# Substitutions in a nanobody against a bacterial DUF1830 protein

The nanobody covers a patch of strands, with neighbouring helices and loops, on a bacterial DUF1830 domain-containing protein. This surface mixes aromatic, small and charged side chains.

Target sequence: MISSFELWLETEEYETDLDVTDPCDNFCSIAVTLADGRRYAMNVWTFNFLPLARYDDNYDIREGQEPAKYVLPPDLFVERLDRATLETVIVDLLAKNLMNPNWLCQPD

Starting nanobody: EVQLQASGGGLVQAGGSLRLSCAASRSSFRMIITGWYRQAPGKQRELVASIRQYRKPKYPDSVKGRFAISRDNAENTVYLQMNSLKPEDTAVYYCNTLGPFPREFWGQGTQVTVSS

This is the structural model for those sequences.
Amino acid sequence: MISSFELWLETEEYETDLDVTDPCDNFCSIAVTLADGRRYAMNVWTFNFLPLARYDDNYDIREGQEPAKYVLPPDLFVERLDRATLETVIVDLLAKNLMNPNWLCQPD
Amino acid sequence: EVQLQASGGGLVQAGGSLRLSCAASRSSFRMIITGWYRQAPGKQRELVASIRQYRKPKYPDSVKGRFAISRDNAENTVYLQMNSLKPEDTAVYYCNTLGPFPREFWGQGTQVTVSS
Repeated sequence: MISSFELWLETEEYETDLDVTDPCDNFCSIAVTLADGRRYAMNVWTFNFLPLARYDDNYDIREGQEPAKYVLPPDLFVERLDRATLETVIVDLLAKNLMNPNWLCQPD
Repeated sequence: EVQLQASGGGLVQAGGSLRLSCAASRSSFRMIITGWYRQAPGKQRELVASIRQYRKPKYPDSVKGRFAISRDNAENTVYLQMNSLKPEDTAVYYCNTLGPFPREFWGQGTQVTVSS
């Protein structure tokens, strides 16, 4: 029997008229709630987002602004930020026992 | 329990400025997407600014160029700088935040009154 979970995906909370994003060039927060009640939260980037994360959106990068010398990484990198891809990734992480304990959210 | 603390409202003359703050009561509460809204008497609540790290802030045309939203991640606080205030900006201002746990939470409002 395959374990079930609930996936919350931040990008599904956006209004389409105001927040158009490319799923291959994006970032978001996700949360996973397992059937036994364990809740995980993690920051997720696409691989393509990493070079963009070096810039503050308030910088004018076209005018030779310097990118940041370092970035602090997300919890997880994925190819695409869409529900189908993320569900596949979460299934694989669960099957391989790779859910990081540091992603656990304590009950209130 | 998580609470949002919105503050900084008051009475100001037209052309003046105010800075509103929105802070979470607990450091473990993560403010993923934060929005400022306002509601004048007899009107629907409207978004006036939203912020998410790595995205350009968003503003409706009515406040663009006059209002600026910013985030201080170290203090887990979001600010709204309101410049060139007009009597039309008179409203109760609310902040909200979206996150996974809880999914959505609203702060108490702070009154902004702009006299002519």

All structures and outcomes here come from comparing computed models, not from measurement. Numbering runs sequentially along each chain rather than by an antibody scheme. Residues belong to the binder unless marked as the target's, and each variant is built on and compared with the best design so far.

## Pro102Gly

Problem: Pro102 in CDR3 has no steady contact with the target. What does glycine do here?

Solution: Predicted affinity increases, and the substitution is kept. Gly102 only grazes target Trp8 and Glu13, but Arg30 and Arg103 gain salt bridges to target Asp75 and Asp108, while Arg55 and Pro100 lose some contacts. A freer backbone may let the loop settle differently.

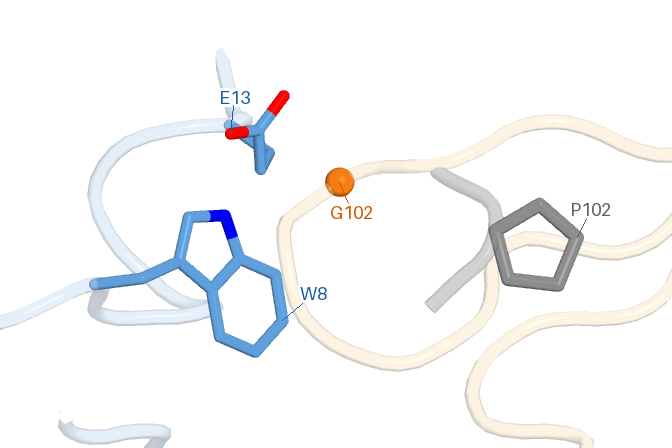
Pro102Gly near target Trp8 and Glu13, with the old binder overlaid on the new pose: old side chain gray, new orange, target residues blue. Here and below, any dashes link polar atoms that lie close in one sampled model; the text counts only contacts that most of the models share.

## Arg26His + Ile32Tyr + Pro100Ile

Problem: In CDR1, Arg26 bonds with target Gln106 and Asp108, and Ile32 packs against target Trp8, Glu10 and Ser29. CDR3's Pro100 touches target Ala41. Can all three change?

Solution: Predicted binding is reduced, and the variant is dropped. No reliable pose emerges, so a lost salt bridge, crowding and altered loop shape all remain possible causes.

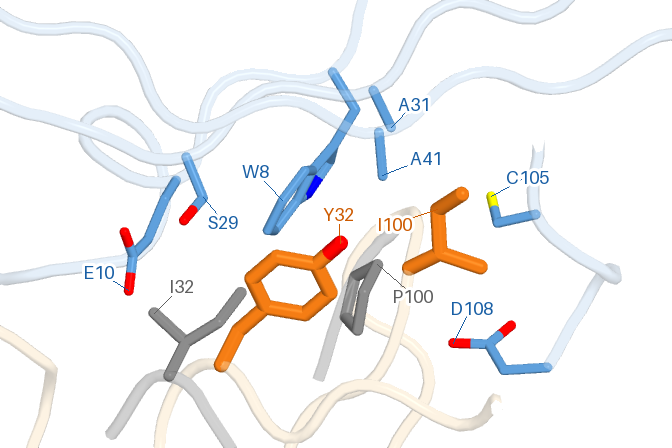
Ile32Tyr and Pro100Ile near target Trp8, Glu10, Ser29 and Ala41.

## Phe101Leu

Problem: Phe101 in CDR3 rests against target Ala31, Arg39 and Cys105. Does leucine serve as well?

Solution: Predicted affinity decreases sharply, so phenylalanine stays. The model cannot place this variant confidently. Leucine is also hydrophobic, but probably lacks the broad, flat face needed to cover this patch.

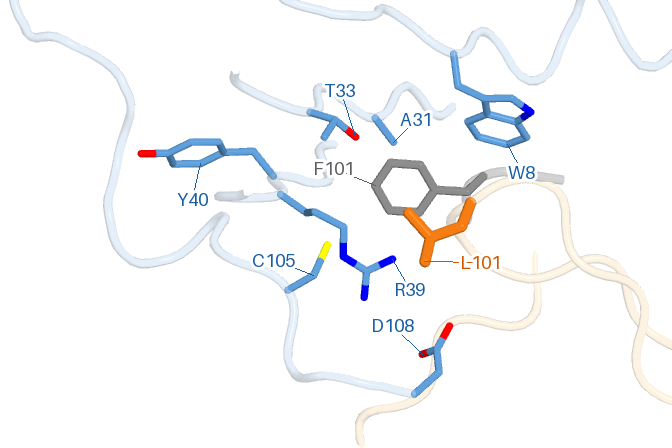
Phe101Leu overlaid on the earlier pose, beside target Ala31, Arg39 and Cys105.

## Ile33Ser + Tyr54Phe + Arg103Ser

Problem: Ile33 in CDR1 touches target Tyr14, Tyr54 in CDR2 packs against target Phe27, Trp45, Phe49 and Ala53, and Arg103 pairs with target Asp108. What follows from trimming all three?

Solution: Predicted binding is essentially unchanged, and the variant is not adopted. Phe54 retains the packing and adds a backbone hydrogen bond to target Asp57. Ser33 only brushes target Tyr14, and Ser103 has no steady partner. Gains and losses may cancel.

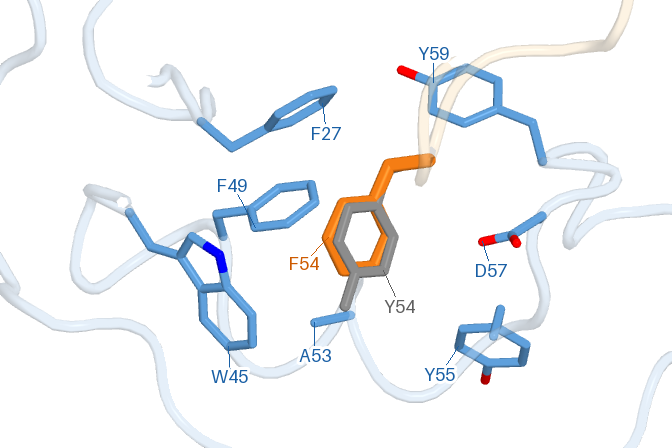
Tyr54Phe among target Phe27, Trp45, Phe49 and Ala53.

## Ile33Pro + Arg55Pro + Phe101Leu

Problem: Ile33 touches target Tyr14, Arg55 in CDR2 hydrogen-bonds to target Asn26 and lies against target Phe27, and Phe101 covers the patch around target Ala31. How do two prolines and a leucine fare?

Solution: The variant is rejected after a large drop in predicted affinity, with no trustworthy pose. Phe101Leu alone does similar harm, so the prolines cannot be judged.

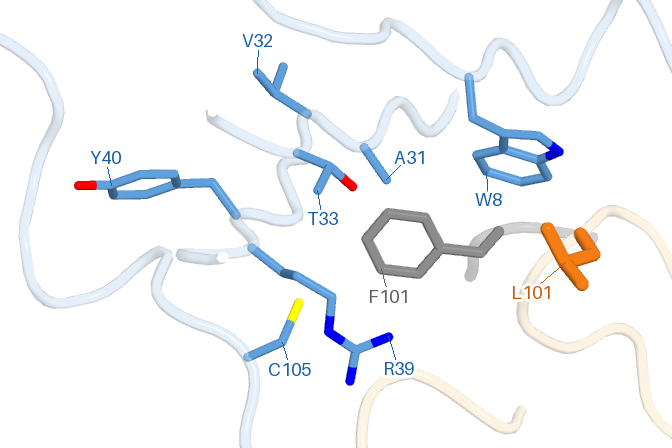
Phe101Leu overlaid on the earlier pose, near target Ala31, Thr33 and Arg39.

## Gly102Ala + Arg103Gly

Problem: Gly102 grazes target Trp8 and Glu13, and Arg103 forms a salt bridge with target Asp108. What if the glycine moves one place along?

Solution: Predicted binding is greatly reduced, and neither substitution is kept. The pose is uncertain. Since a variant with Ser103 holds level, altered backbone preferences seem a likelier cause than the lost salt bridge alone.

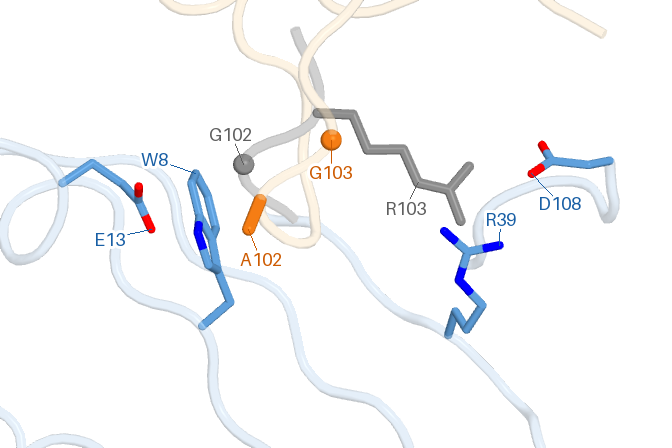
Gly102Ala and Arg103Gly near target Trp8, Glu13 and Asp108.

## Phe29Tyr

Problem: Phe29 in CDR1 makes only glancing contact with target Asp108. Does an added hydroxyl matter?

Solution: Predicted affinity decreases steeply, and the variant is set aside without a dependable pose. So slight a contact does not explain the result.

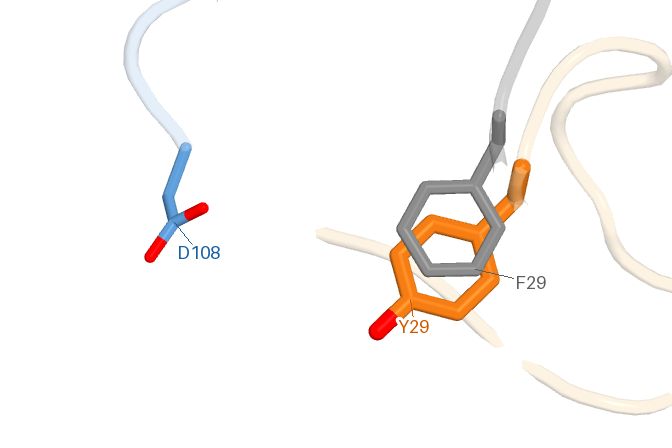
Phe29Tyr beside target Asp108.

## Ile32Tyr + Arg55Ile

Problem: Ile32 sits against target Trp8, Glu10 and Ser29, while Arg55 meets target Asn26 and Phe27. What do tyrosine and isoleucine bring?

Solution: Predicted binding is much reduced, so the pair is discarded. No convincing pose forms. Tyrosine may crowd its site, and isoleucine cannot make arginine's side-chain hydrogen bond, but these effects are not separable.

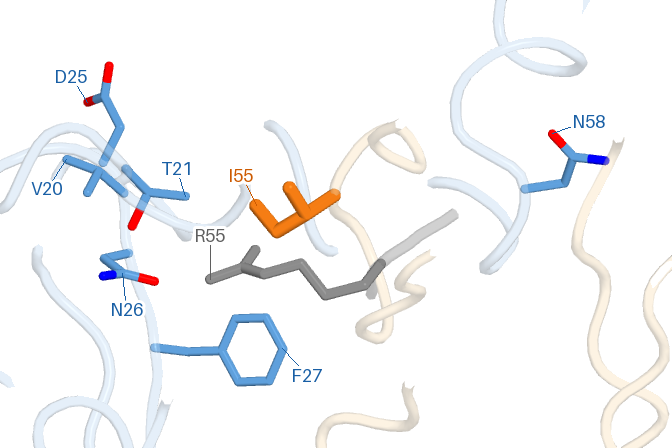
Arg55Ile near target Val20, Asn26 and Phe27.

## Arg55Tyr + Phe101Trp

Problem: Arg55 contacts target Asn26 and Phe27, and Phe101 contacts target Ala31, Arg39 and Cys105. How do large aromatics do at both positions?

Solution: A large decrease in predicted affinity rules out this variant. With no reliable pose, the loss cannot be assigned to either substitution.

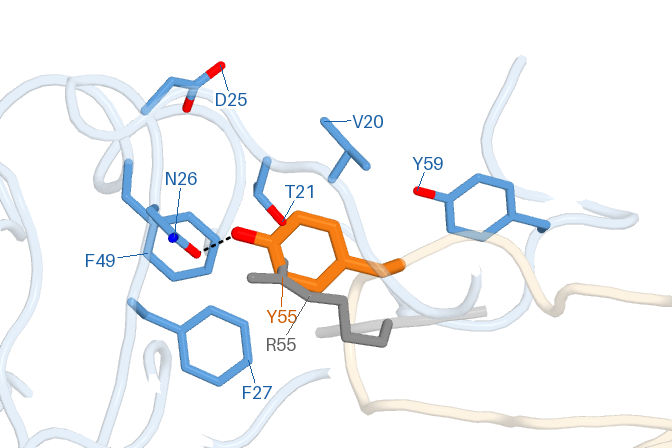
Arg55Tyr near target Val20, Asn26 and Phe27.

## Phe29Tyr + Leu98Lys + Phe101Trp

Problem: Phe29 skims target Asp108, Leu98 in CDR3 packs against target Glu13, and Phe101 lies on the patch around target Ala31. What happens when these change together?

Solution: Predicted binding is improved, and all three carry forward. Trp101 keeps phenylalanine's contacts and hydrogen-bonds to target Thr33. Lys98 packs against target Tyr14 and pairs with target Asp17, while Tyr29 has no steady contact. Lys56 now touches target Asp57, and Gly99's backbone bonds to target Tyr14.

The new polar contacts plausibly help, though no substitution can claim the credit alone. Tyr29 and Trp101 each appear in earlier losses, so context matters.

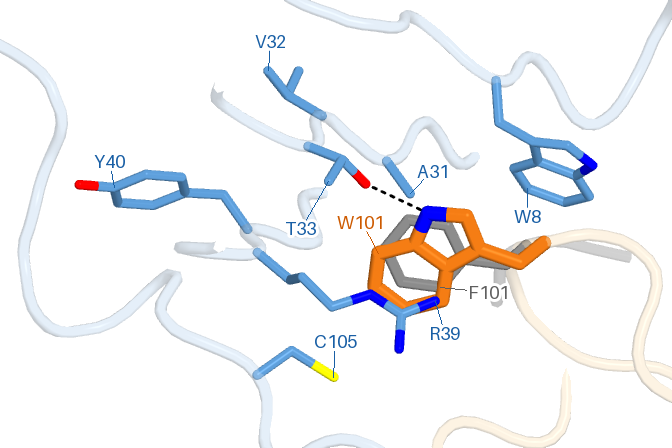
Phe101Trp against target Ala31, Thr33, Arg39 and Cys105.

## Pro57Leu + Pro100Trp + Arg103Met

Problem: Pro57 in CDR2 has no steady partner, and Pro100 lightly touches target Trp8 and Ala31. Arg103 bonds with target Tyr14 through its backbone and with target Asp108, but sits near the like charge of target Arg39. Do hydrophobic replacements suit them?

Solution: Predicted affinity decreases greatly, and the variant is dropped. Its placement is unresolved. Removing two prolines may loosen the loops, or tryptophan may not fit.

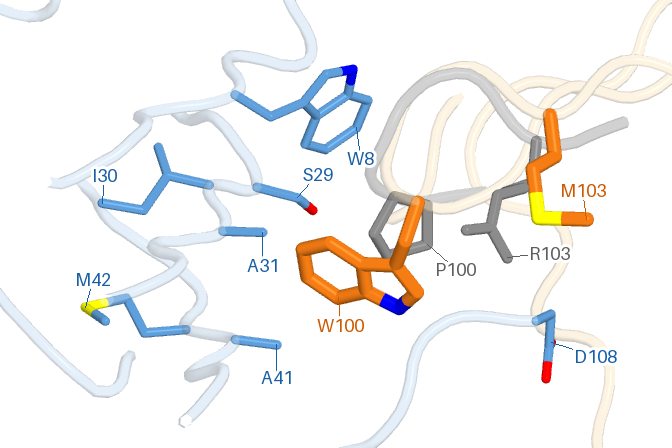
Pro100Trp and Arg103Met near target Trp8, Ala31 and Asp108.

## Ile32Lys + Gly99Asp

Problem: Ile32 packs against target Trp8, Glu10 and Ser29, and Gly99's backbone bonds to target Tyr14. What does adding charges do?

Solution: Predicted binding is strongly reduced, and both are rejected. No credible pose results. Although lysine could in principle pair with target Glu10, it may pack poorly, and aspartate may be unwelcome near that acidic residue.

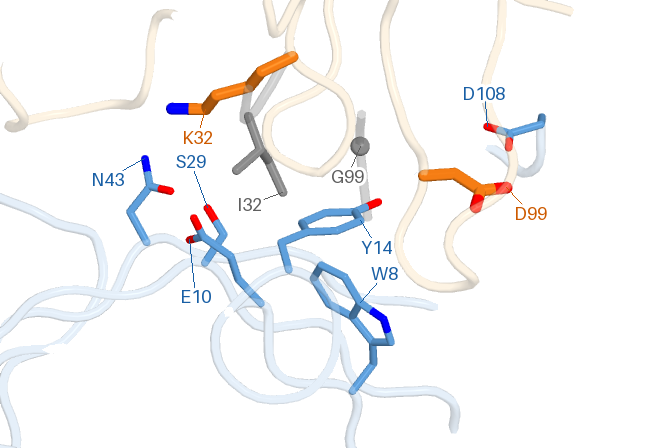
Ile32Lys and Gly99Asp overlaid on the earlier pose, near target Trp8, Glu10 and Tyr14.

## Ile32Tyr + Arg52His

Problem: Ile32 and CDR2's Arg52 both meet target Glu10, the arginine through a salt bridge. Arg52 also packs against target Leu18 and Phe27. Can rings replace them?

Solution: This pair is discarded too, as predicted affinity decreases sharply and the pose is unreliable. Short, mostly neutral histidine probably cannot sustain the salt bridge. Every variant replacing Ile32 loses ground, though none isolates it.

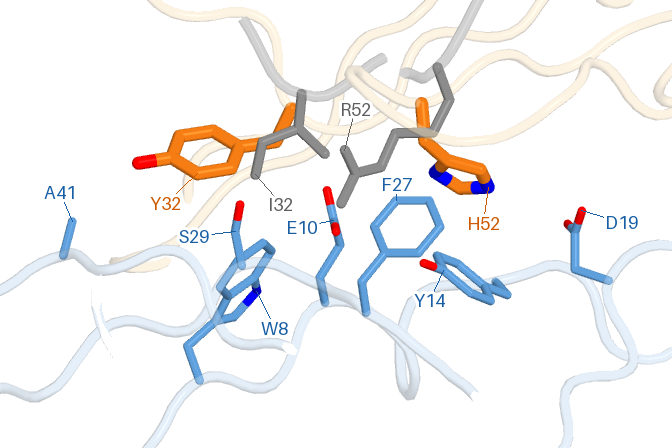
Ile32Tyr and Arg52His near target Trp8, Glu10 and Phe27.

## Tyr54Phe

Problem: Tyr54 nestles among target Phe27, Trp45, Phe49 and Ala53. What does removing only its hydroxyl do?

Solution: Predicted affinity increases, and Phe54 is kept. It packs against the same four residues. Lys56 gains a salt bridge to target Asp60, while Arg30 and Arg55 lose hydrogen bonds to target Asn43 and Asn26. This hydrophobic cluster likely prefers a nonpolar ring, a benefit the accompanying serines may have masked earlier.

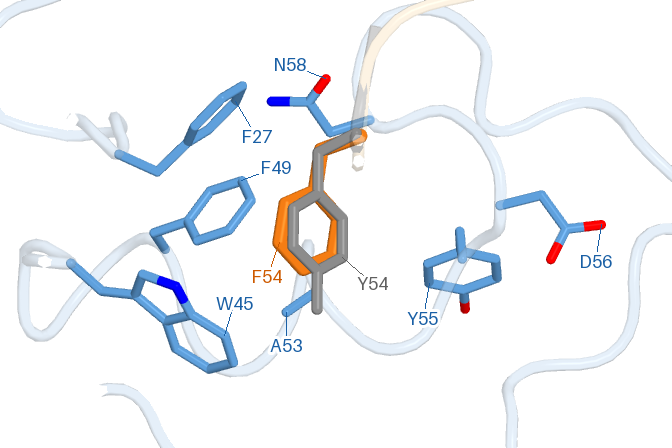
Tyr54Phe within the cluster of target Phe27, Trp45, Phe49 and Ala53.

## Arg30Ile + Thr34Met

Problem: In CDR1, Arg30 packs against target Ala41, bonds to its backbone and pairs with target Asp75. Thr34 has no steady contact. What do nonpolar side chains do here?

Solution: Predicted binding is improved, and both are retained. Ile30 packs against target Ala41, Met42 and Asn43, while Met34 still has no steady contact. Trp101 gains target Trp8, and Lys56 loses its salt bridge. Broader packing may outweigh the lost charge pairs, though Met34 could contribute indirectly.

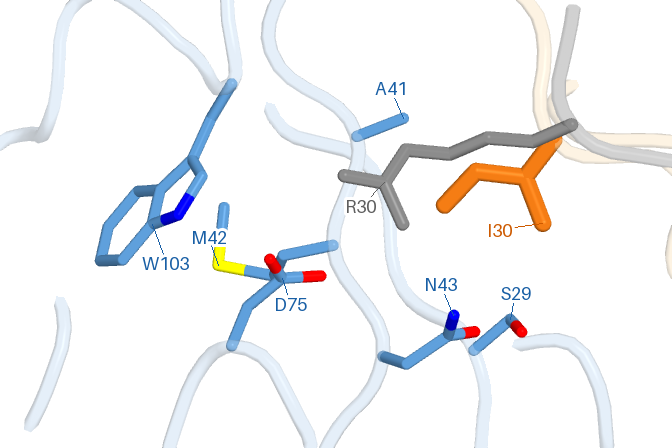
Arg30Ile near target Ala41, Met42, Asn43 and Asp75.

## Lys98Pro

Problem: Lys98 now packs only against target Tyr14. How does proline compare?

Solution: Predicted affinity decreases substantially, so lysine stays. Pro98 touches target Glu10, Glu13 and Tyr14, but the pose shifts. Ile32 and Ile33 gain contacts, while Ile30 loses target Ala41 and Met42, and Ile32 loses target Trp8. Proline's rigid backbone probably displaces the binder from a better fit.

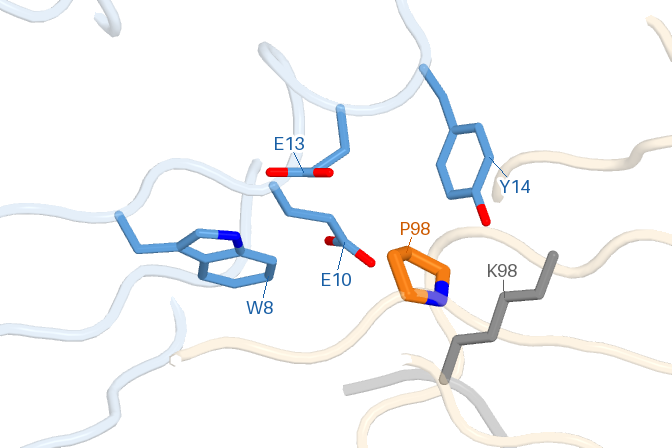
Lys98Pro near target Glu10, Glu13 and Tyr14.

## What this target wants

The best design overall carries Phe29Tyr + Arg30Ile + Thr34Met + Tyr54Phe + Leu98Lys + Phe101Trp + Pro102Gly. Its modelled interface is confident, and its predicted binding is greatly improved over the start.

Final nanobody: EVQLQASGGGLVQAGGSLRLSCAASRSSYIMIIMGWYRQAPGKQRELVASIRQFRKPKYPDSVKGRFAISRDNAENTVYLQMNSLKPEDTAVYYCNTKGPWGREFWGQGTQVTVSS

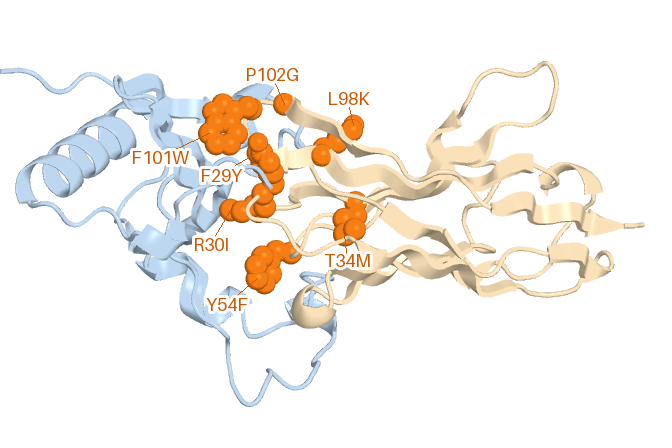
The final complex, target pale blue and binder pale orange, with side chains that differ from the start as orange spheres.

The predictions favor two aromatic anchors: phenylalanine at 54 in the target's hydrophobic cluster, and a large ring at 101 over target Ala31, Arg39 and Cys105, where tryptophan also reaches target Thr33. They favor glycine at 102 and, on evidence from combined substitutions, branched hydrophobic side chains at 30 and 32. The best design also keeps Arg52 paired with target Glu10, Arg55 against target Phe27, and Ile33, Lys98 and Gly99 against target Tyr14.

The predictions argue against leucine at 101 and proline at 98, and less directly against bulk or charge at 32 and replacing Arg52, Arg55 or Pro100. Overall, they favor well-fitted packing over keeping every peripheral salt bridge.